The target is a bacterial cupin domain-containing protein: MEQLVEVINLWADEEGVSHFRDIKIPLNAHPMGGALSEPLKTSGLWFRQTEENQDLGWHPAPRRQLVVTLSGGVAELTASDGEARLIHPGDIVLVEDTFGQGHKSKAFDGLPRNSIFIALED

The starting binder is a nanobody (VHH) of 124 residues: QVQLVESGGSLVQPGGSLRLSCAASGRTFSIREIGWFRQAPGKEREFVAAIYRKTGITNYADSAKGRFTLSRDNTKNTVYLQMNSLKPDDTAVYYCAALLSSRVPTVPEYYDYWGQGTQVTVSS

The two are predicted to dock like this:
């Protein structure tokens, strides 16, 4: 059994074009059972709920952050390189396209979502 | 490795119904979505529907909405495509496919494993 957590990473290249890639966060066996990653330093956390039929045009991420989708519908994120991804409840996105054209975001199925935004320290 | 086997394709009259099955085996826990595609003679493979394995959330092409329903039985690693109100335009070879990444399920080139197909023919 591989012990890792998959994270979808949305990032910007030097030209300000955003792209997707997949990151695997390794987990180490914990003495008390289960597995745990190395810690990530954070600077803030928000609970967020989107509206029905959310549809945001191009925008960069406000900061380097994890977006953890907890429940609700499916989001479609589109990077400025043209690739799109569907984000389901349980998915984690590391959003790092803090400059350039950014990304688009919409409710793929029109349903609202509940999520946590976790700002990461550099 | 994932193996996919479709079944249930046959000849039906317009307005009829048919249920296709896609049985998955191998490393099935790696499957994120199961998609159905179809290919009519002389045409490119087109998206029909996809179902997210863990939650059962579905995505349908416009041509399928209201007529086709995806469902799953994770205990049998099987996805079912119920097709109602069939039309001659639905005639095609139907393929199931497994998507292991978070890429959109509507693009056939993103799918990692494919079944061999099952023929559906709708004619009077």
């Amino acid at each position: 059994m591989e012990q890792l957590v998959e994270v979808i990473n949305l990032w910007a290249d030097e030209e300000g074009v955003s792209h997707f890639r997949d990151i695997k966060i390794p987990l180490n066996a914990h003495p008390m059972g289960g597995a745990l990653s190395e810690p990530l330093k954070t600077s803030g956390l928000w609970f967020r709920q989107t509206e029905e039929n959310q549809d945001l045009g191009w925008h960069p991420a406000p900061r380097r952050q994890l977006v953890v989708t907890l429940s609700g519908g499916v989001a479609e994120l589109t990077a400025s390189d043209g690739e799109a991804r569907l984000i389901h409840p349980g998915d984690i996105v590391l959003v790092e396209d803090t400059f350039g054209q950014g990304h688009k975001s919409k409710a793929f199925d029109g349903l609202p979502r509940n999520s946590i935004f976790i700002a990461l320290e550099d | 490795q994932v193996q996919l086997v479709e079944s249930g394709g046959s000849l039906v009259q317009p307005g009829g119904s048919l249920r296709l099955s896609c049985a998955a085996s191998g490393r099935t826990f790696s499957i994120r979505e199961i998609g159905w595609f179809r290919q009519a003679p002389g045409k490119e493979r087109e998206f029909v529907a996809a179902i997210y394995r863990k939650t059962g959330i579905t995505n349908y092409a416009d041509s399928a909405k209201g007529r086709f329903t995806l469902s799953r039985d994770n205990t049998k690693n099987t996805v079912y495509l119920q097709m109602n109100s069939l039309k001659p335009d639905d005639t095609a070879v139907y393929y199931c496919a497994a998507l292991l990444s978070s890429r959109v399920p509507t693009v056939p080139e993103y799918y990692d494993y494919w079944g061999q197909g099952t023929q559906v023919t709708v004619s009077s």

The site comprises the target's strand residues I8, D22, E83, A84, R85, L86 and D91, and its loop residues V74, H88, P89 and F108. Numbering is sequential along each chain and follows no antibody scheme.

At the start, binder residues 102 to 105 in CDR3 lie along the target's E83 to L86 strand. R32 in CDR1 reaches the target's D91 and L86, while Y52, I57 and N59 in CDR2 rest on its H88, V74 and F108, respectively. All structures and outcomes here come from prediction, and none has been measured.

Problem: What comes of E33D+R103K, which shortens a side chain in each of the binder's CDR1 and CDR3 while keeping both charges?

Solution: The variant is superior by the score, and both swaps are carried forward. E33 only grazes the target's H88, and D33 has no lasting contact. K103 lies against the target's R85 as R103 does, but gives up the salt bridge to its E83. These contacts do not explain the gain.

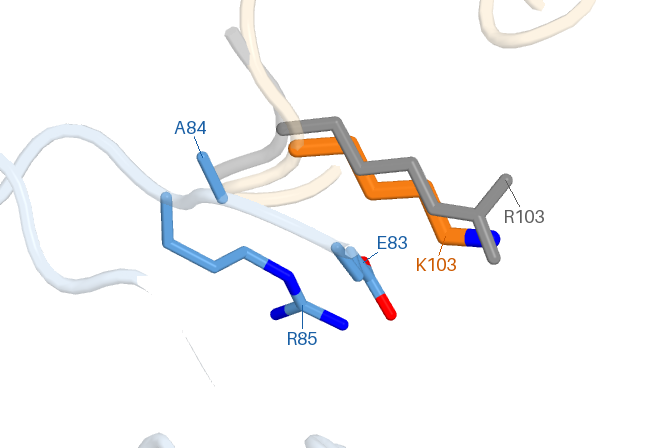
R103K beside target E83, A84 and R85, with the old side chain gray, the new one orange and target residues blue. The close-ups each come from a single predicted structure, whose polar contacts are dashed; the text goes by what most predictions agree on, which may be fewer bonds.

Problem: How does R53L+S101V, with hydrophobic side chains in CDR2 and CDR3, compare with the best design so far?

Solution: It is far inferior by the score and is dropped. Beforehand, R53 has no steady hold on the target and S101 just brushes the target's D22. Afterwards, the binder cannot be placed with confidence. Such slight contacts do not account for the loss, and neither swap can be singled out.

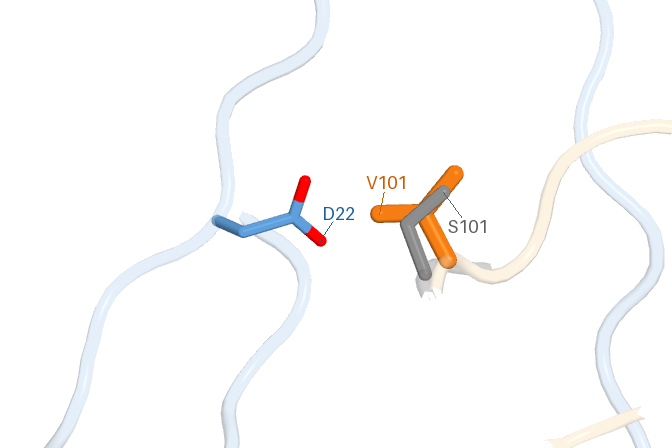
S101V next to the target's D22.

Problem: What if the same CDR3 swap has another CDR2 partner, as in N59L+S101V?

Solution: This pair is expected to reduce affinity and is not kept. L59 rests on the target's F108 just as N59 does, and V101 stays at the fringe of the target's D22, like the serine. With the contacts essentially unchanged, the cause remains open.

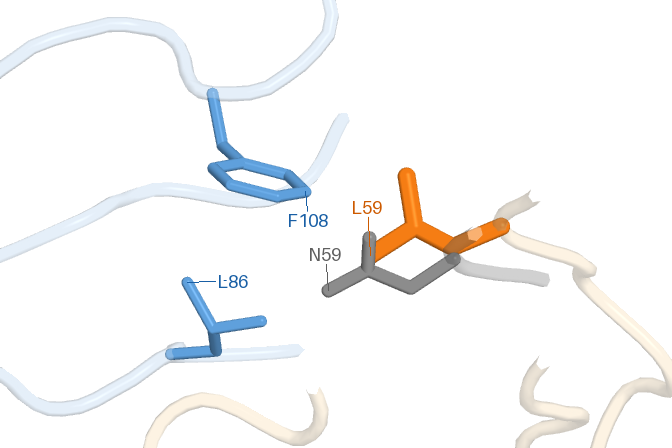
N59L with the target's L86 and F108.

Problem: What is the effect of Y52S+T106S, which puts serines in CDR2 and CDR3?

Solution: By the score it is inferior, so the best design so far stands. The ring of Y52 lies against the target's H88, which the short S52 scarcely reaches. Binder position 106 has no stable contact either way. Lost packing on the histidine is the likelier cause, although the swaps are not separated.

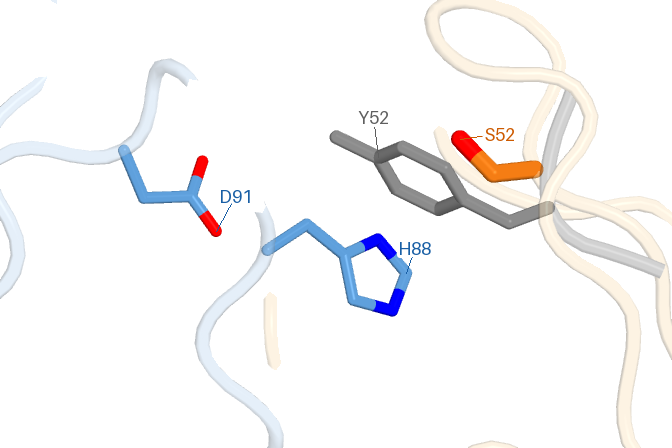
Y52S near the target's H88 and D91.

Problem: How do two adjacent CDR2 swaps, Y52S+R53L, fare together?

Solution: A large reduction in affinity is expected, and both are set aside. The variant removes the ring that meets the target's H88 and replaces an arginine with no regular partner on the target. No reliable complex is predicted, so there are no new contacts to read. Loss of the ring may contribute.

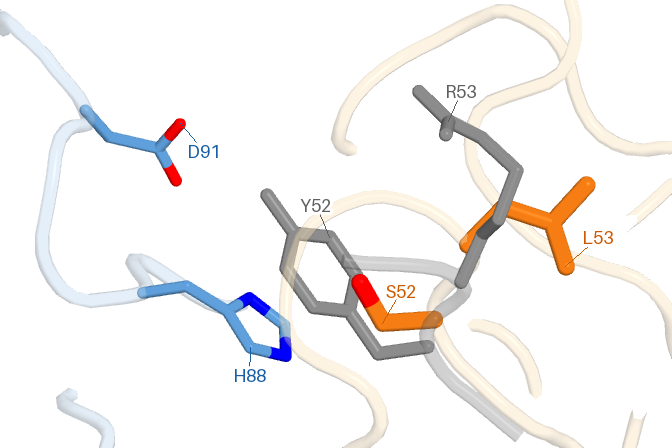
Y52S+R53L with the target's H88 and D91.

Problem: What follows from Y52F+P105L, in CDR2 and CDR3?

Solution: The result is far inferior by the score and is discarded. In the best design so far, Y52 meets the target's H88 and P105 its L86; the variant has no dependable binding geometry. Phenylalanine keeps the ring but lacks the hydroxyl, while leucine releases proline's restraint on the loop backbone. Either change could matter.

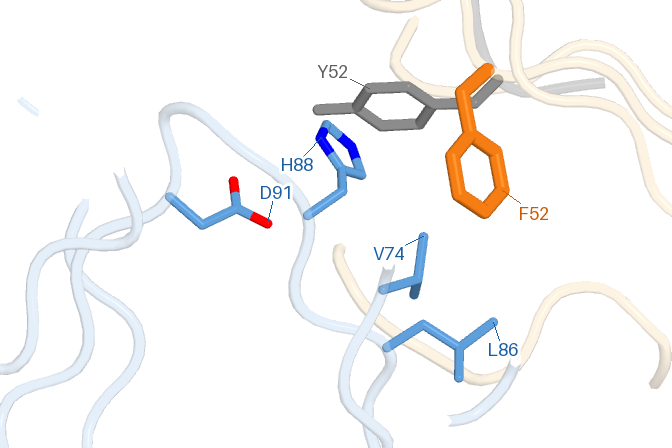
Y52F among the target's V74, L86, H88 and D91.

Problem: What does Y52R+V104I do, adding a charge to CDR2 and a carbon to CDR3?

Solution: It is expected to reduce affinity sharply and goes no further. Before the swaps, Y52 sits on the target's H88 and V104 fits against its A84, R85 and L86. After them, the binder's placement is uncertain. Flexible arginine may be a poor substitute for the ring, or isoleucine may fit the strand less well.

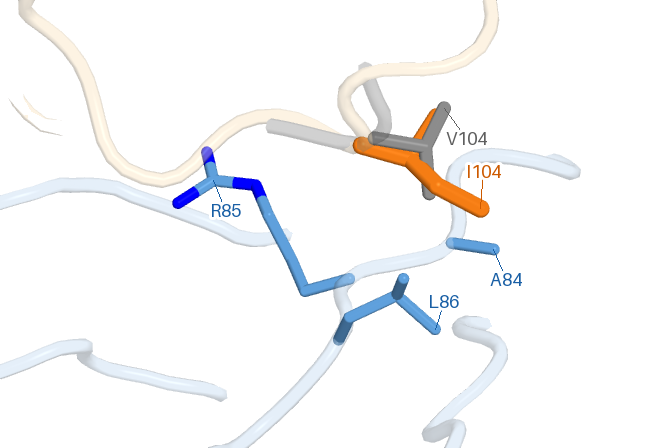
V104I against the target's A84, R85 and L86.

Problem: Where do two conservative swaps in CDR1 and CDR2, R32K+Y52F, leave the design?

Solution: They leave it far inferior by the score, and neither is retained. R32 forms a salt bridge with the target's D91 and Y52 contacts its H88, whereas the variant yields no trustworthy complex. Lysine keeps the charge but lacks arginine's reach and flat array of hydrogen-bond donors. That may matter, as may the tyrosine hydroxyl, absent from both F52 variants.

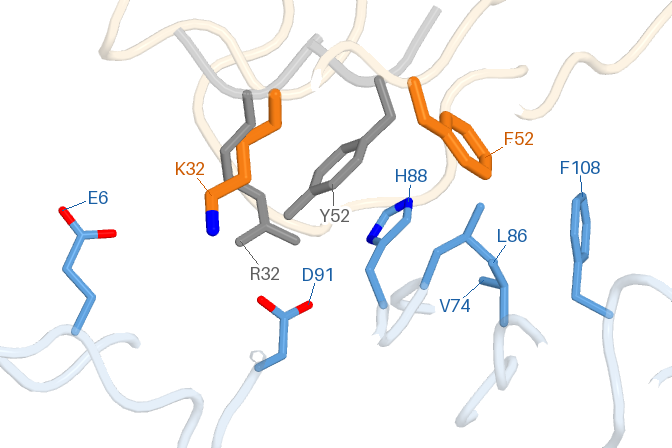
R32K+Y52F with target residues including L86, H88 and D91.

Problem: What happens with R53L+Y110N, in CDR2 and CDR3?

Solution: The pair is expected to enhance affinity and joins E33D+R103K in the best design so far. Neither R53 nor L53 holds a target contact, and N110 loses the faint touch of Y110 on the target's E83. Elsewhere, the binder's S102 gains packing against the target's R85, which suggests an indirect adjustment of CDR3. R53L also appears in two heavy losses above, a reminder that a pair's outcome cannot be assigned to each member.

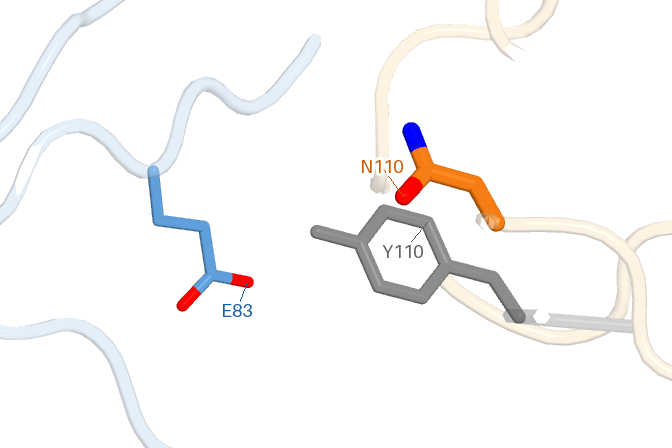
Y110N beside the target's E83.

Problem: How does the updated design respond to S102T+K103R in CDR3?

Solution: By the score this variant is far inferior, and it is left behind. S102 nestles against the target's I8 and R85, hydrogen-bonds to that arginine and pairs backbone to backbone with the target's L86. K103 also leans on the target's R85. The variant cannot be positioned reliably. Since R103 is accommodated in the starting design, threonine's extra methyl in a snug spot is the stronger suspect.

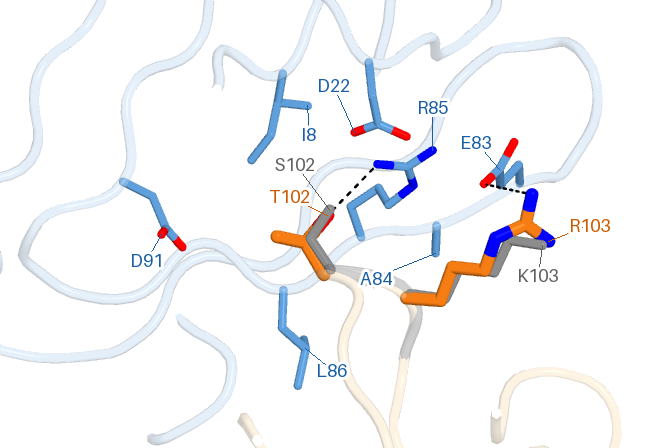
S102T+K103R with target residues including I8, E83, R85 and L86.

Problem: What about N59L+K103R, which combines a CDR2 swap and a CDR3 swap from separate earlier variants?

Solution: This combination is superior by the score and becomes the best design so far. Like N59, L59 contacts the target's F108, offering a nonpolar surface to that aromatic ring. R103 keeps lysine's packing on the target's R85 and restores the salt bridge to its E83, though it brings like charges close together. Both changes are plausible contributors, and neither is isolated.

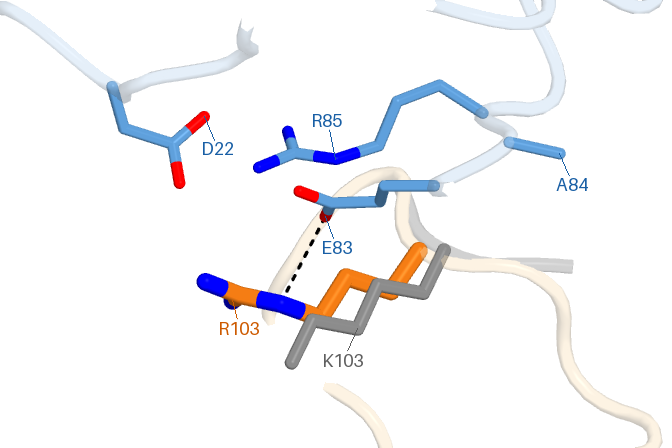
K103R with the target's D22, E83, A84 and R85.

Problem: What results from Y52G+S102D, a glycine in CDR2 and an acid in CDR3?

Solution: Predicted affinity is greatly reduced, and the variant is rejected. Glycine leaves no side chain to meet the target's H88, and aspartate replaces the serine fitted against its I8, R85 and L86. No convincing arrangement emerges. An acid might seem suited to the target's R85, but its bulk and charge may be hard to bury beside that isoleucine.

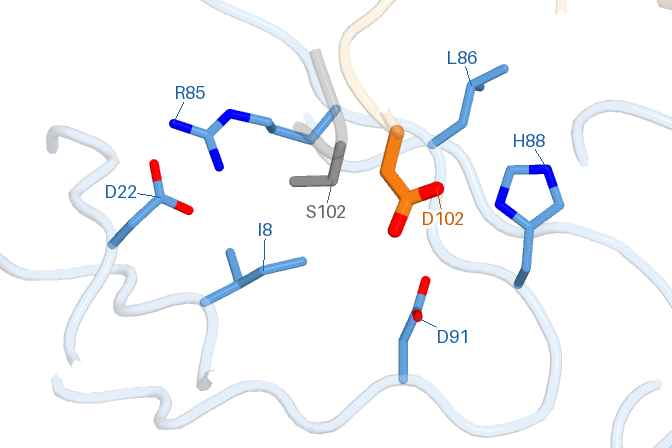
S102D with target residues including I8, D22, R85 and L86.

Problem: How does Y52R+R103I perform, moving a positive charge from CDR3 to CDR2?

Solution: It is far inferior by the score, so nothing is carried forward. The swaps remove both the ring on the target's H88 and the charge that pairs with its E83. Either loss could be responsible, and the modelled complex is too uncertain to show what the replacements do.

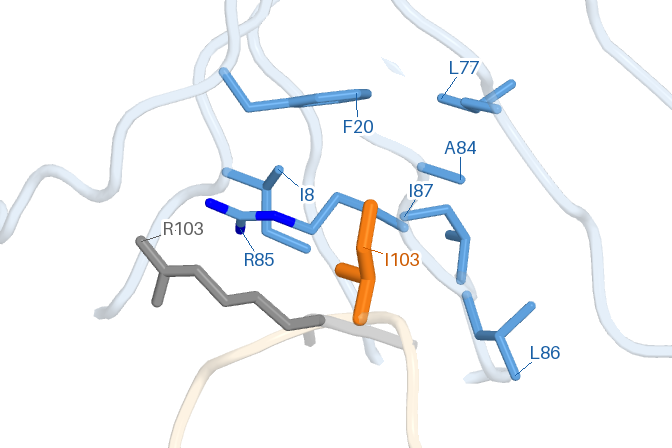
R103I, with the variant laid onto the earlier design's pose, among target residues including A84, R85, L86 and I87.

Problem: What do Y52S+S101V, in CDR2 and CDR3, produce when paired?

Solution: They are expected to reduce affinity and are not adopted. S52 again keeps only a trace of tyrosine's contact with the target's H88, while V101 presses on its D22, which S101 merely skims. The binder's K54 gains a salt bridge to the target's D91 and a hydrogen bond to its G90 backbone, and binder T55 settles on target H88. These additions apparently do not repay the cost of the swaps.

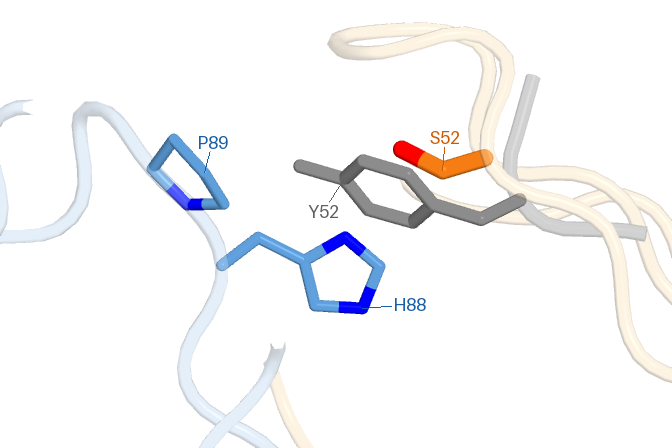
Y52S beside the target's H88 and P89.

Problem: What do aromatic rings in CDR1 and CDR2 bring in R32Y+L59W?

Solution: A steep reduction in affinity is predicted, and the best design so far is unchanged. R32 bridges to the target's D91 and hydrogen-bonds to its L86 backbone, while L59 lies on its F108. The variant finds no credible placement. Tyrosine cannot supply the salt bridge, and tryptophan may be too bulky; their shares in the loss are unknown.

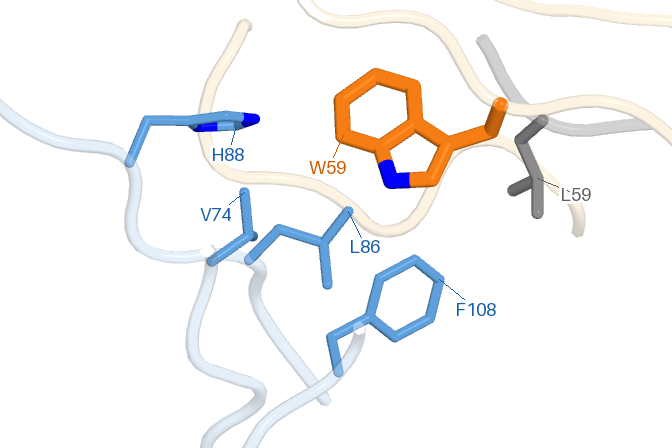
L59W with the target's V74, L86, H88 and F108.

Problem: How does rearranging the CDR3 charges with S102R+R103E turn out?

Solution: It proves far inferior by the score and is abandoned. The new contacts cannot be modelled with confidence, but the old ones suggest two reasons. Arginine is much larger than the serine tucked against the target's I8 and R85, and glutamate could repel the target's E83, which R103 attracts.

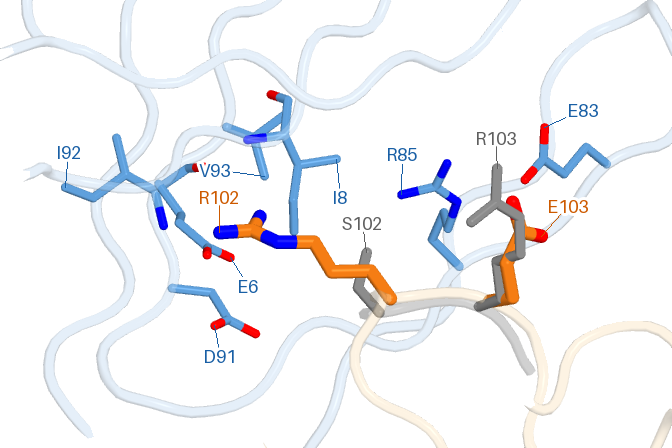
S102R+R103E, with the variant laid onto the earlier design's pose, near target residues including I8, E83, R85 and D91.

Problem: What is the outcome of S101N+V104Y, which enlarges two CDR3 side chains?

Solution: The variant is inferior by the score and is not taken up. N101, like serine, hardly meets the target's D22. Y104 keeps valine's contacts with the target's A84 and L86, adds its R85 and E76, and hydrogen-bonds to the latter. However, binder S102 and R103 stop packing against the target's R85, and S102 loses its backbone hydrogen bond to target L86. The large ring may be prying its neighbors off the strand.

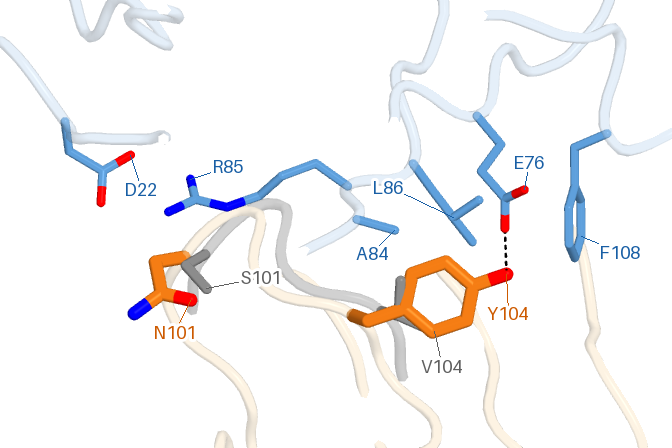
S101N+V104Y with target residues including D22, E76, R85 and L86.

Problem: What does Y52N+R103D give, with an amide in CDR2 and a reversed charge in CDR3?

Solution: It is expected to reduce affinity greatly and is not kept. N52 still contacts the target's H88, now joined by binder T55 and I57, the latter also meeting target V74. D103 trades arginine's pairing with the target's E83 for a salt bridge to its R85, leaving two acids close together. Binder R32 also loses its hydrogen bond to the target's L86 backbone. The repulsion and the lost interactions may outweigh the gains.

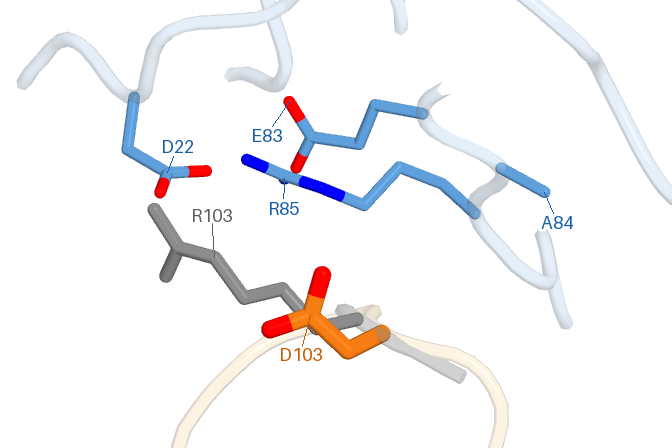
R103D with the target's D22, E83, A84 and R85.

The best design overall carries E33D+R53L+N59L+Y110N, with binder position 103 back at its original arginine. It is far superior to the start by the score, and its interface is predicted with moderate confidence.

Its sequence is: QVQLVESGGSLVQPGGSLRLSCAASGRTFSIRDIGWFRQAPGKEREFVAAIYLKTGITLYADSAKGRFTLSRDNTKNTVYLQMNSLKPDDTAVYYCAALLSSRVPTVPENYDYWGQGTQVTVSS

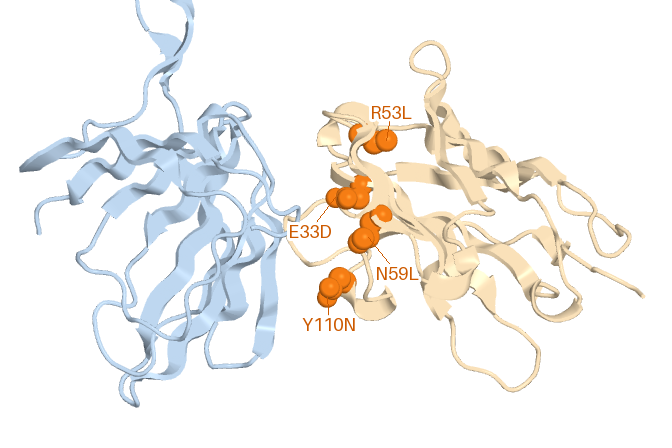
The whole final complex, with the target pale blue, the binder pale orange and side chains that differ from the start as orange spheres.

The predictions favor a binder whose CDR3 lies closely along the target's E83 to L86 strand. That means a small serine at 102 for hydrogen bonding, a compact valine at 104 and a proline at 105. Binder position 103 suits a long, positive side chain: arginine reaches the target's E83, though lysine also appears in improved designs. Around this core, they favor arginine at 32 for the target's D91, tyrosine at 52 for its H88, and a medium-sized residue such as leucine at 59 for its F108. The retained swaps at binder positions 33, 53 and 110 make no steady contact, so any benefit is probably indirect.

Because every variant pairs two swaps, the cautions remain inferences. The predictions argue against replacing the binder's R32, Y52 or P105, enlarging its S101, S102 or V104, or placing an acidic or hydrophobic residue at 103. They also disfavor gaining new contacts at the expense of the hydrogen bonds to the target's L86 backbone.